Side-chain swaps in a minibinder against a Smittium culicis YCII-related domain-containing protein

Target sequence: MENSSQSVLANDKFYHVTIKDYTDSECIDRRMKVREPHLKELNMLIEKKTIVFAGALIGKSSSSNTNIMVGSAIVVRADNEANARKILENDQFAKNDVWDMSTFEISEIKPVLN

Starting binder, 65 residues: MSLVEKFDKLLAKIEDEDIRRTIKLFFKYEYLDKGMSDETIQEFIERLEEAIENGEAEELALSLP

Modelled complex:
Amino acid sequence: MENSSQSVLANDKFYHVTIKDYTDSECIDRRMKVREPHLKELNMLIEKKTIVFAGALIGKSSSSNTNIMVGSAIVVRADNEANARKILENDQFAKNDVWDMSTFEISEIKPVLN
Amino acid sequence: MSLVEKFDKLLAKIEDEDIRRTIKLFFKYEYLDKGMSDETIQEFIERLEEAIENGEAEELALSLP
């Protein structure tokens, strides 16, 4: 007897997404304020295998050579591109203007094992 | 001196404004606003002090989000 979770996983595709943070001086405040609910919801999606990978994009400060976080890279499991976008649009970072969703970039990928 | 005053003095040793602000905001939202105990706050302050002494304040700031 097949369980429903395996059937769903067999039909899903994988999408690599990048999204940049807003660059205004208050973005880091908004990011830190919603950090905990963002990580909680992200971890739930990872546990459900909806998100396969999530990490911060590292860039340089506009005023110095200091490494800062400038966005996110995420691998989403979804049945199509539109559904992958909807999942990320529901993130606390999208809702609270941490992510500049106009910078959203998405590509279908085939994961390769470690 | 208070733990907050100790934190502020350590933070002032960090030259880069982006690093200082990241650590300050993390301390505010994850420790002060949550009412963490003095012992827990002291542990973070010791982590910050060690990072500054080892030249690792940037690495600490990147690990917080």
């Amino acid at each position: 007897m097949e369980n429903s979770s395996q059937s769903v996983l067999a039909n899903d595709k994988f999408y690599h997404v990048t999204i940049k943070d807003y660059t205004d001086s208050e973005c880091i405040d908004r990011r830190m304020k919603v950090r905990e609910p963002h990580l909680k919801e992200l971890n739930m999606l990872i546990e459900k295998k909806t998100i396969v990978f999530a990490g911060a994009l590292i860039g340089k400060s506009s005023s110095s050579n200091t490494n800062i976080m400038v966005g996110s890279a995420i691998v989403v499991r979804a049945d199509n591109e539109a559904n992958a976008r909807k999942i990320l649009e529901n993130d606390q970072f999208a809702k609270n203007d941490v992510w500049d969703m106009s910078t959203f970039e998405i590509s279908e990928i085939k994961p390769v094992l470690n | 001196m208070s733990l907050v005053e100790k934190f502020d003095k350590l933070l002032a040793k960090i030259e880069d404004e982006d690093i200082r602000r990241t650590i300050k905001l993390f301390f505010k939202y994850e420790y002060l606003d949550k009412g963490m105990s003095d012992e827990t706050i002291q542990e973070f302050i010791e982590r910050l002090e060690e990072a500054i002494e080892n030249g690792e304040a940037e690495e600490l700031a990147l690990s917080l989000p």

The site combines a helical stretch of the target, from Glu26 to Glu36, with a loop and strand running from Ser61 to Met69. The binder's second helix lies along the helical stretch, while its Asp16, Asp18, Ile19, Glu58 and Leu62 meet the loop and strand. All structures and binding changes here are computed, not measured. Each variant is compared with the baseline, the best design up to that point, which is initially the starting binder.

The Y29L, L62A variant is predicted to lose much of its affinity for the target. In the baseline, binder Tyr29 hydrogen-bonds to target Asp29 and rests against Asp29, Met32 and Lys33, while binder Leu62 covers target Asn67 and Ile68. The variant cannot be placed reliably, so its contacts are unknown, but removing a hydroxyl at one patch and nonpolar bulk at another could weaken both.

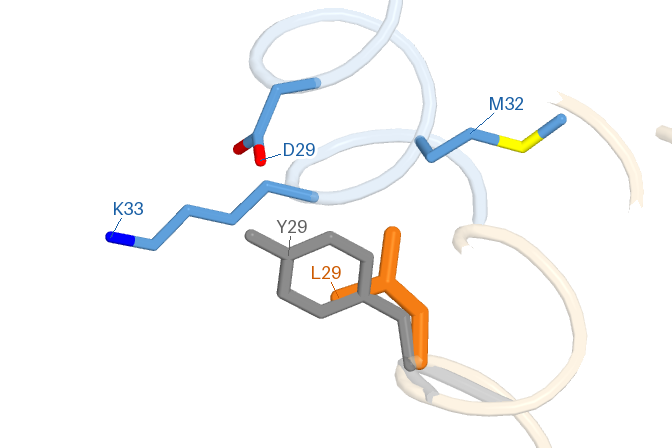
Y29L laid onto the baseline pose near target Asp29, Met32 and Lys33, with the old side chain gray, the new one orange and target residues blue. Dashes in these pictures mark polar contacts in a single prediction; the text goes by what most predictions agree on, which may be fewer bonds.

With F26Y and E30S applied, predicted binding is enhanced. Binder Glu30 formed a salt bridge with target Arg35 but sat near the like-charged Glu36; Ser30 hydrogen-bonds to Glu36 instead. Binder Tyr26 keeps the phenylalanine's contact with Arg35 but not with Met32. Relief of charge repulsion is a plausible cause, although the swaps are not separated. Both enter the baseline.

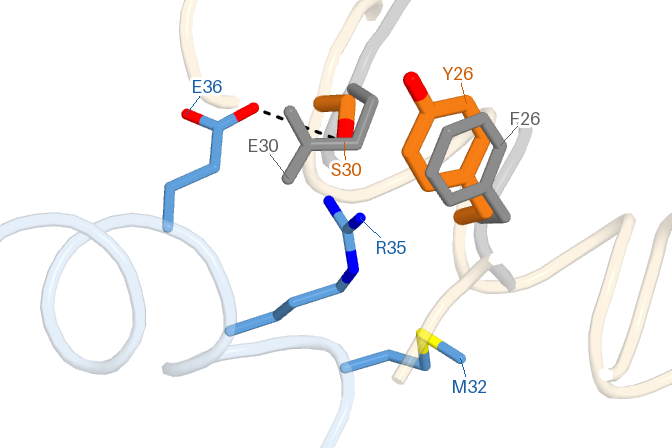
F26Y and E30S with target Met32, Arg35 and Glu36.

As a result of Y29D and L64W, much of the modelled affinity is lost. The binder's new aspartate only grazes target Met32 and Lys33 and no longer hydrogen-bonds to target Asp29, whose charge it shares. Binder Trp64 keeps a backbone hydrogen bond to target Arg35 and adds side-chain contact there, so the missing tyrosine is the likelier cause.

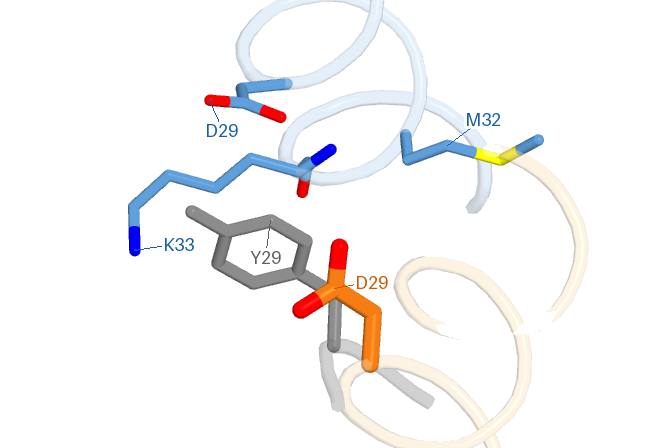
Y29D with target Asp29, Met32 and Lys33.

Per the model, S2T with S30E probably lowers affinity. Binder position 2 stays clear of the target. Glu30 regains its salt bridge to target Arg35, but gives up the hydrogen bond to Glu36 and again puts two carboxylates close together. This suggests that the salt bridge does not repay those costs.

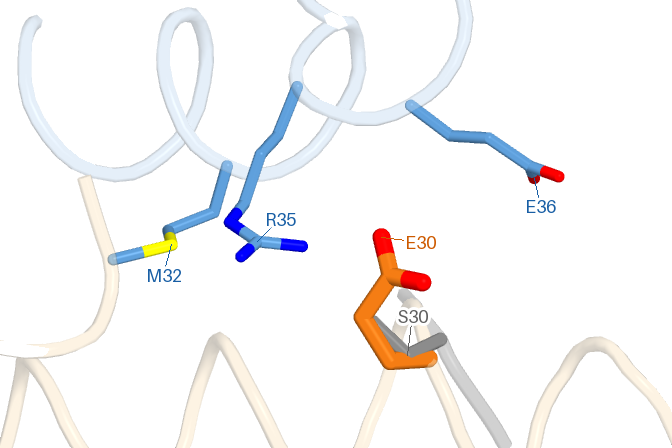
S30E with target Met32, Arg35 and Glu36.

The D18E, E58L variant is expected to lose substantial affinity. Binder Glu18 preserves the aspartate's hydrogen bond to target Ser61 and its contact with Ile68. Binder Leu58 still lies against target Asn67 but cannot hydrogen-bond to it as glutamate did, and binder Arg21 leaves target Ile28. The lost polar pairing may contribute, though the extra length at position 18 could also matter.

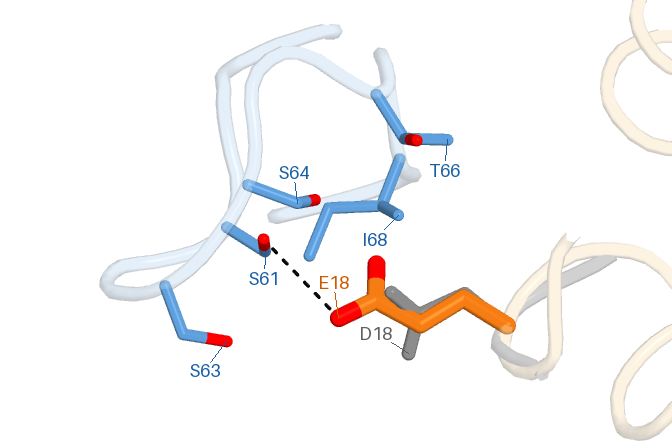
D18E with target Ser61, Ser63, Ser64, Thr66 and Ile68.

With D16T and L25I applied, modelled binding is sharply reduced. Binder Thr16 lacks the aspartate's hydrogen bond to target Thr66. Binder Leu25 spanned target Ile28, Asp29 and Met32, whereas isoleucine reaches only Met32, and nearby binder Arg21 loses its hold on target Glu26 and Ile28. Branching close to the backbone may fit this patch poorly.

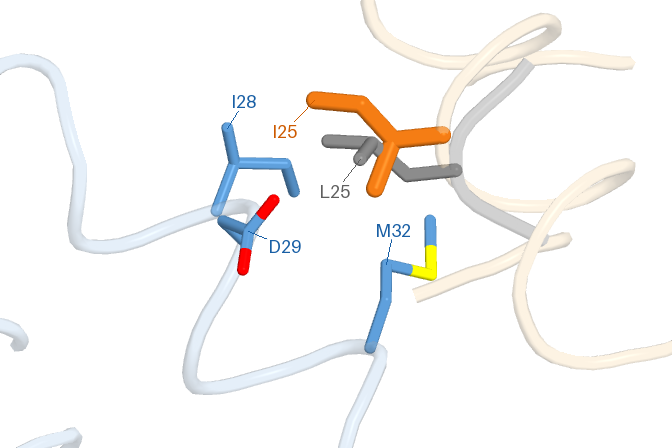
L25I with target Ile28, Asp29 and Met32.

As a result of D18N and L25R, predicted affinity falls steeply. No dependable bound arrangement emerges. Asparagine removes the charge from the binder's partner for target Ser61, and arginine brings a charge to where leucine covered the nonpolar target Ile28 and Met32. Either could be responsible.

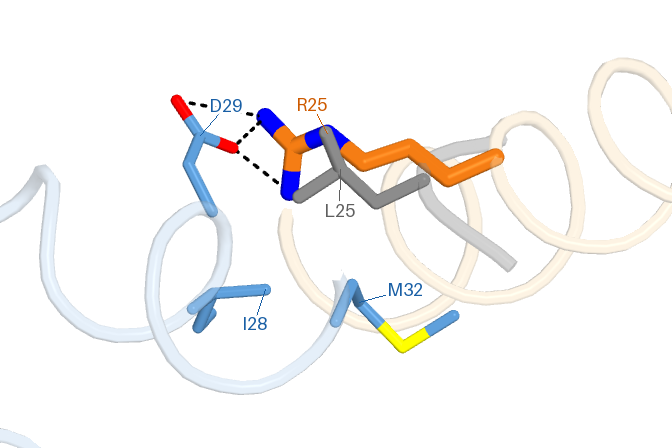
L25R with target Ile28, Asp29 and Met32.

Per the model, Y26H with M36E probably lowers affinity by a wide margin. Binder His26 lies against target Met32, where tyrosine lay against Arg35, and binder Asp18 slips off target Ile68. Binder position 36 has no lasting contact with either side chain. These modest shifts do not explain so large a loss.

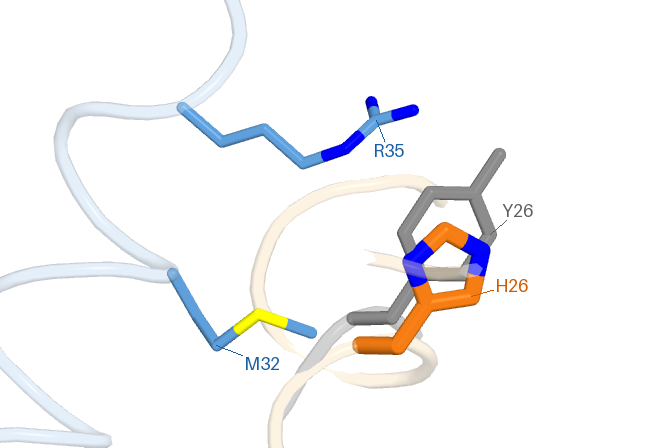
Y26H with target Met32 and Arg35.

The K34E, S63T variant is predicted to lose affinity. Binder Lys34 only brushes target Glu36 and Pro37 in this baseline, and glutamate makes no stable contact. Binder position 63 remains at the edge of target Arg35. Contacts change little, but a negative charge near target Glu36 may be unfavorable even at a distance.

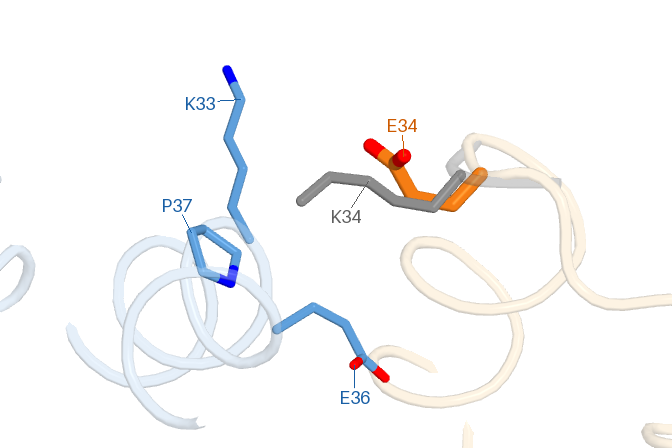
K34E with target Lys33, Glu36 and Pro37.

With Y29L and L64R applied, predicted binding is greatly reduced. The complex is too uncertain for contacts to be assigned. Binder Arg64 would add positive charge beside target Arg35, but Y29L has now accompanied a large loss with two different partner swaps, which points toward the missing tyrosine ring and hydroxyl.

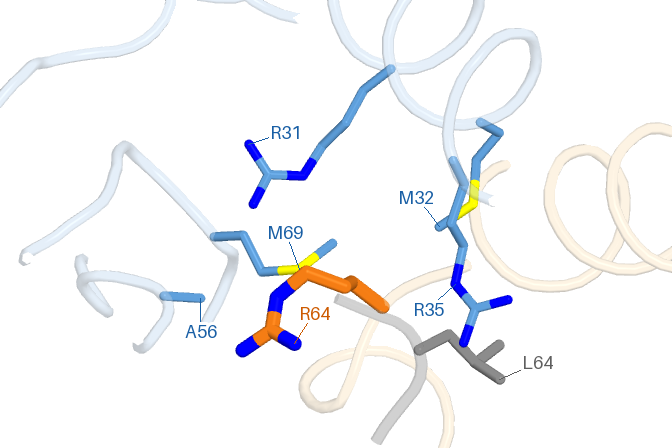
L64R laid onto the baseline pose near target Arg31, Met32, Arg35, Ala56 and Met69.

As a result of I41K and L64F, modelled affinity is gained. Binder Leu64 offered only a backbone hydrogen bond to target Arg35. Phe64 keeps it and lays its ring against Met32 and Arg35, while binder Tyr26 leaves Arg35 and now sits on Met32. A flat ring suits methionine and the long arginine side chain, and since binder position 41 has no lasting target contact, Phe64 is the likelier source of the gain. Both swaps join the baseline.

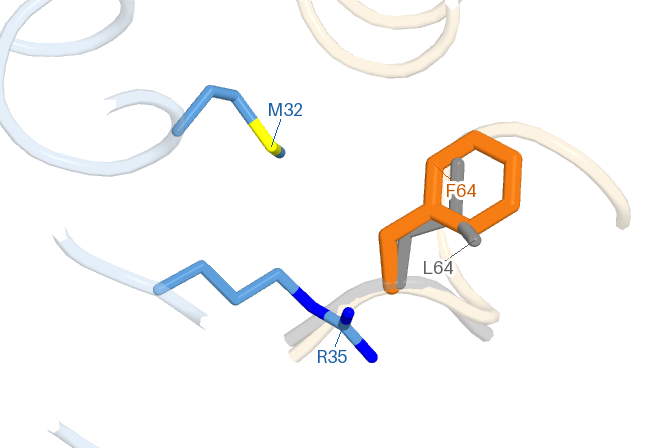
L64F with target Met32 and Arg35.

Per the model, I19M with E58V probably lowers affinity. Binder Met19 only skims target Thr66, against which isoleucine was seated. Binder Val58 gives up glutamate's hydrogen bonds to the backbone and side chain of target Asn67. Both swaps loosen the same corner of the site, and their shares cannot be separated.

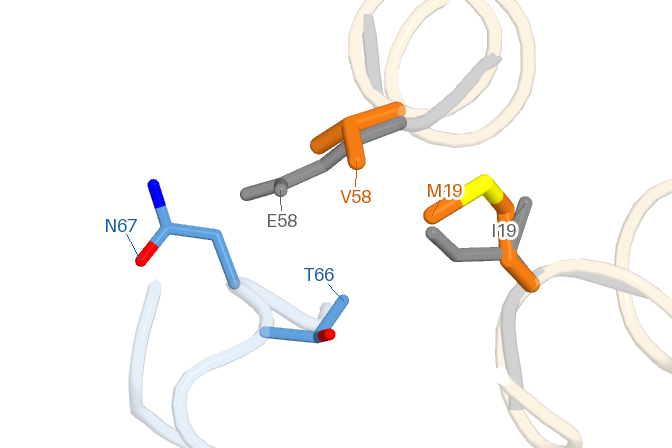
E58V and I19M with target Thr66 and Asn67.

The Y26E, E58D variant is expected to lose affinity. Binder Glu26 still touches target Met32 and adds a salt bridge to Arg35, but binder Ser30 loses its hydrogen bond to target Glu36. Binder Asp58, one carbon shorter than glutamate, no longer engages target Asn67. The new salt bridge apparently does not offset the other changes.

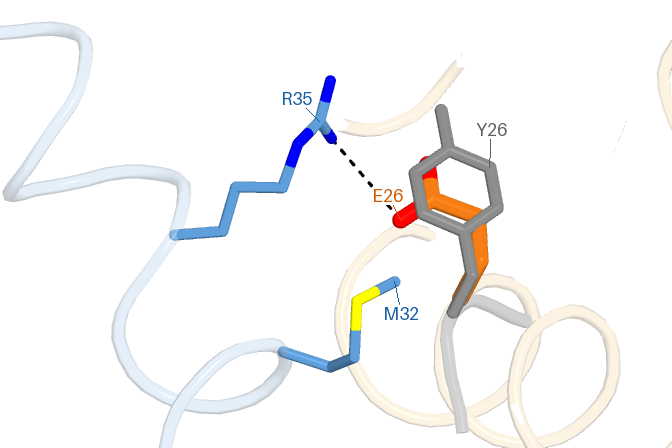
Y26E with target Met32 and Arg35.

With D16Q and Y26V applied, predicted binding is roughly maintained. Binder Gln16 drops the hydrogen bonds to target Ser64 and Thr66, and binder Val26 scarcely reaches target Met32. Binder Phe64 also leaves Met32, and binder Glu58 loses a bond to target Asn67. The contacts do not explain this tolerance, but it makes L25I the stronger suspect in the earlier D16T, L25I pair. The baseline is unchanged.

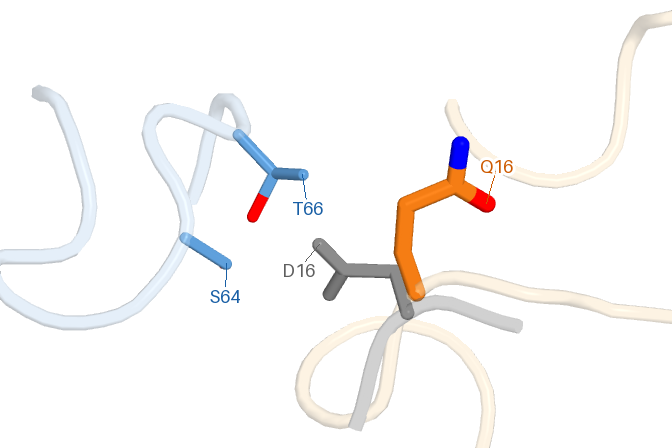
D16Q with target Ser64 and Thr66.

As a result of I14V and K34A, modelled affinity is neither appreciably gained nor lost. Binder position 14 makes no lasting target contact. Alanine removes the salt bridge that binder Lys34 makes with target Glu36 in this baseline, so that bridge seems dispensable, and the earlier K34E result may reflect the added acid more than the missing lysine. Neither swap is kept.

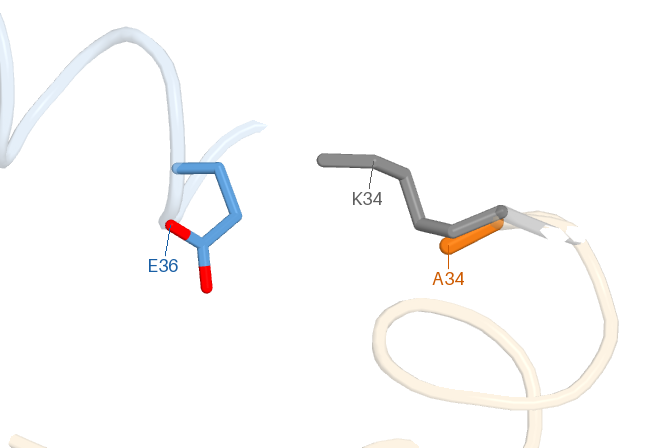
K34A with target Glu36.

Per the model, Y26F with E58D probably leaves affinity about where it was, and the baseline stands. Binder Phe26 touches both target Met32 and Arg35, while binder Asp58 again falls short of target Asn67. This variant differs from Y26E, E58D only at position 26, so phenylalanine is favored over glutamate there. The bonds to Asn67 are either expendable or offset by the ring's added contact.

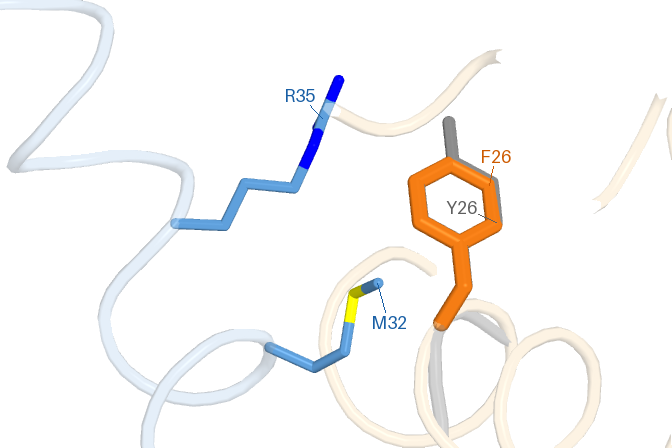
Y26F with target Met32 and Arg35.

The Y29E, F64D variant is predicted to lose a great deal of affinity. The binder settles in a different pose, with its Glu29 hardly meeting the like-charged target Asp29. Binder Asp64 forms a salt bridge with target Arg35, touches Met69 and bonds through its backbone to Arg31. Both rings have left target Met32, and the new polar contacts apparently cannot replace them.

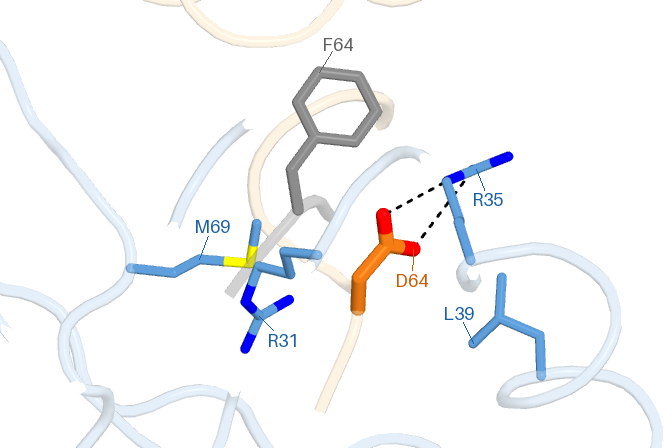
F64D with target Arg31, Arg35, Leu39 and Met69, the old binder laid onto the new pose.

With L25R and F64V applied, modelled binding is strongly reduced. Binder Arg25 gains a salt bridge to target Asp29 but leaves Ile28, and binder Arg21 loses its bonds to target Ser25 and Glu26. Binder Val64 retains only the backbone bond to target Arg35. Poorer nonpolar fit at both positions probably outweighs the new charge pair.

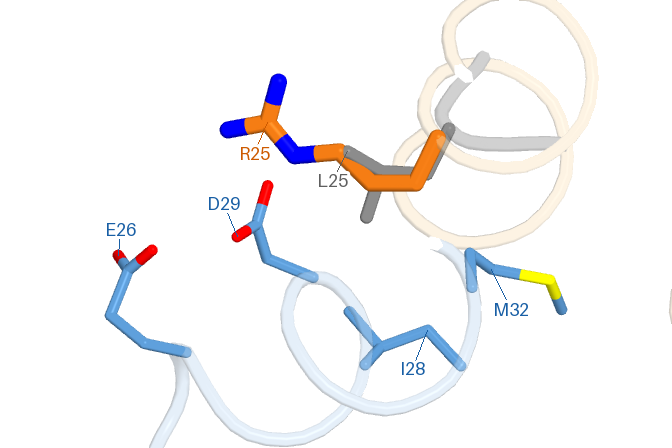
L25R with target Glu26, Ile28, Asp29 and Met32.

The best design carries F26Y, E30S, I41K and L64F. It is predicted to bind far better than the starting binder, and its interface is modelled with confidence.

Final sequence: MSLVEKFDKLLAKIEDEDIRRTIKLYFKYSYLDKGMSDETKQEFIERLEEAIENGEAEELALSFP

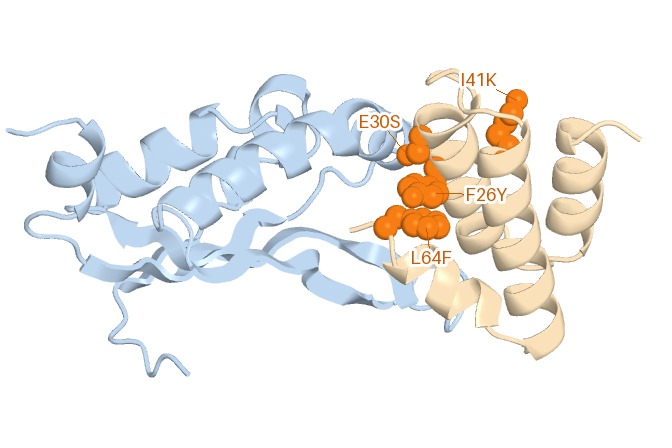
The final complex, with the target pale blue, the binder pale orange and side chains that differ from the start as orange spheres.

The predictions favor a binder that surrounds target Met32 with nonpolar and aromatic side chains. Leucine at binder position 25 spans target Ile28, Asp29 and Met32, and tyrosine at 29 covers Met32 and Lys33 while hydrogen-bonding to Asp29. Every variant that replaces either fares much worse, although each carries a second swap. Phenylalanine at 64 adds a ring against target Met32 and Arg35. Position 26 is more permissive, with tyrosine, phenylalanine and valine all appearing in designs that hold up. Beside target Glu36, the predictions favor a small, neutral hydrogen-bonding residue such as serine at 30, and alanine seems to serve as well as lysine at 34.

At the edges, the best design keeps binder Arg21 paired with target Glu26, Asp18 with Ser61, Ile19 with Thr66, and Leu62 with Asn67 and Ile68, though none is tested alone. Position 16 appears to tolerate glutamine, and the predictions lean toward an acidic residue at 58 over leucine or valine. They disfavor acids at binder positions 26, 29, 30, 34 and 64, and arginine or isoleucine at 25. In particular, no variant that trades a nonpolar contact for a salt bridge to target Arg35 or Asp29 is predicted to benefit.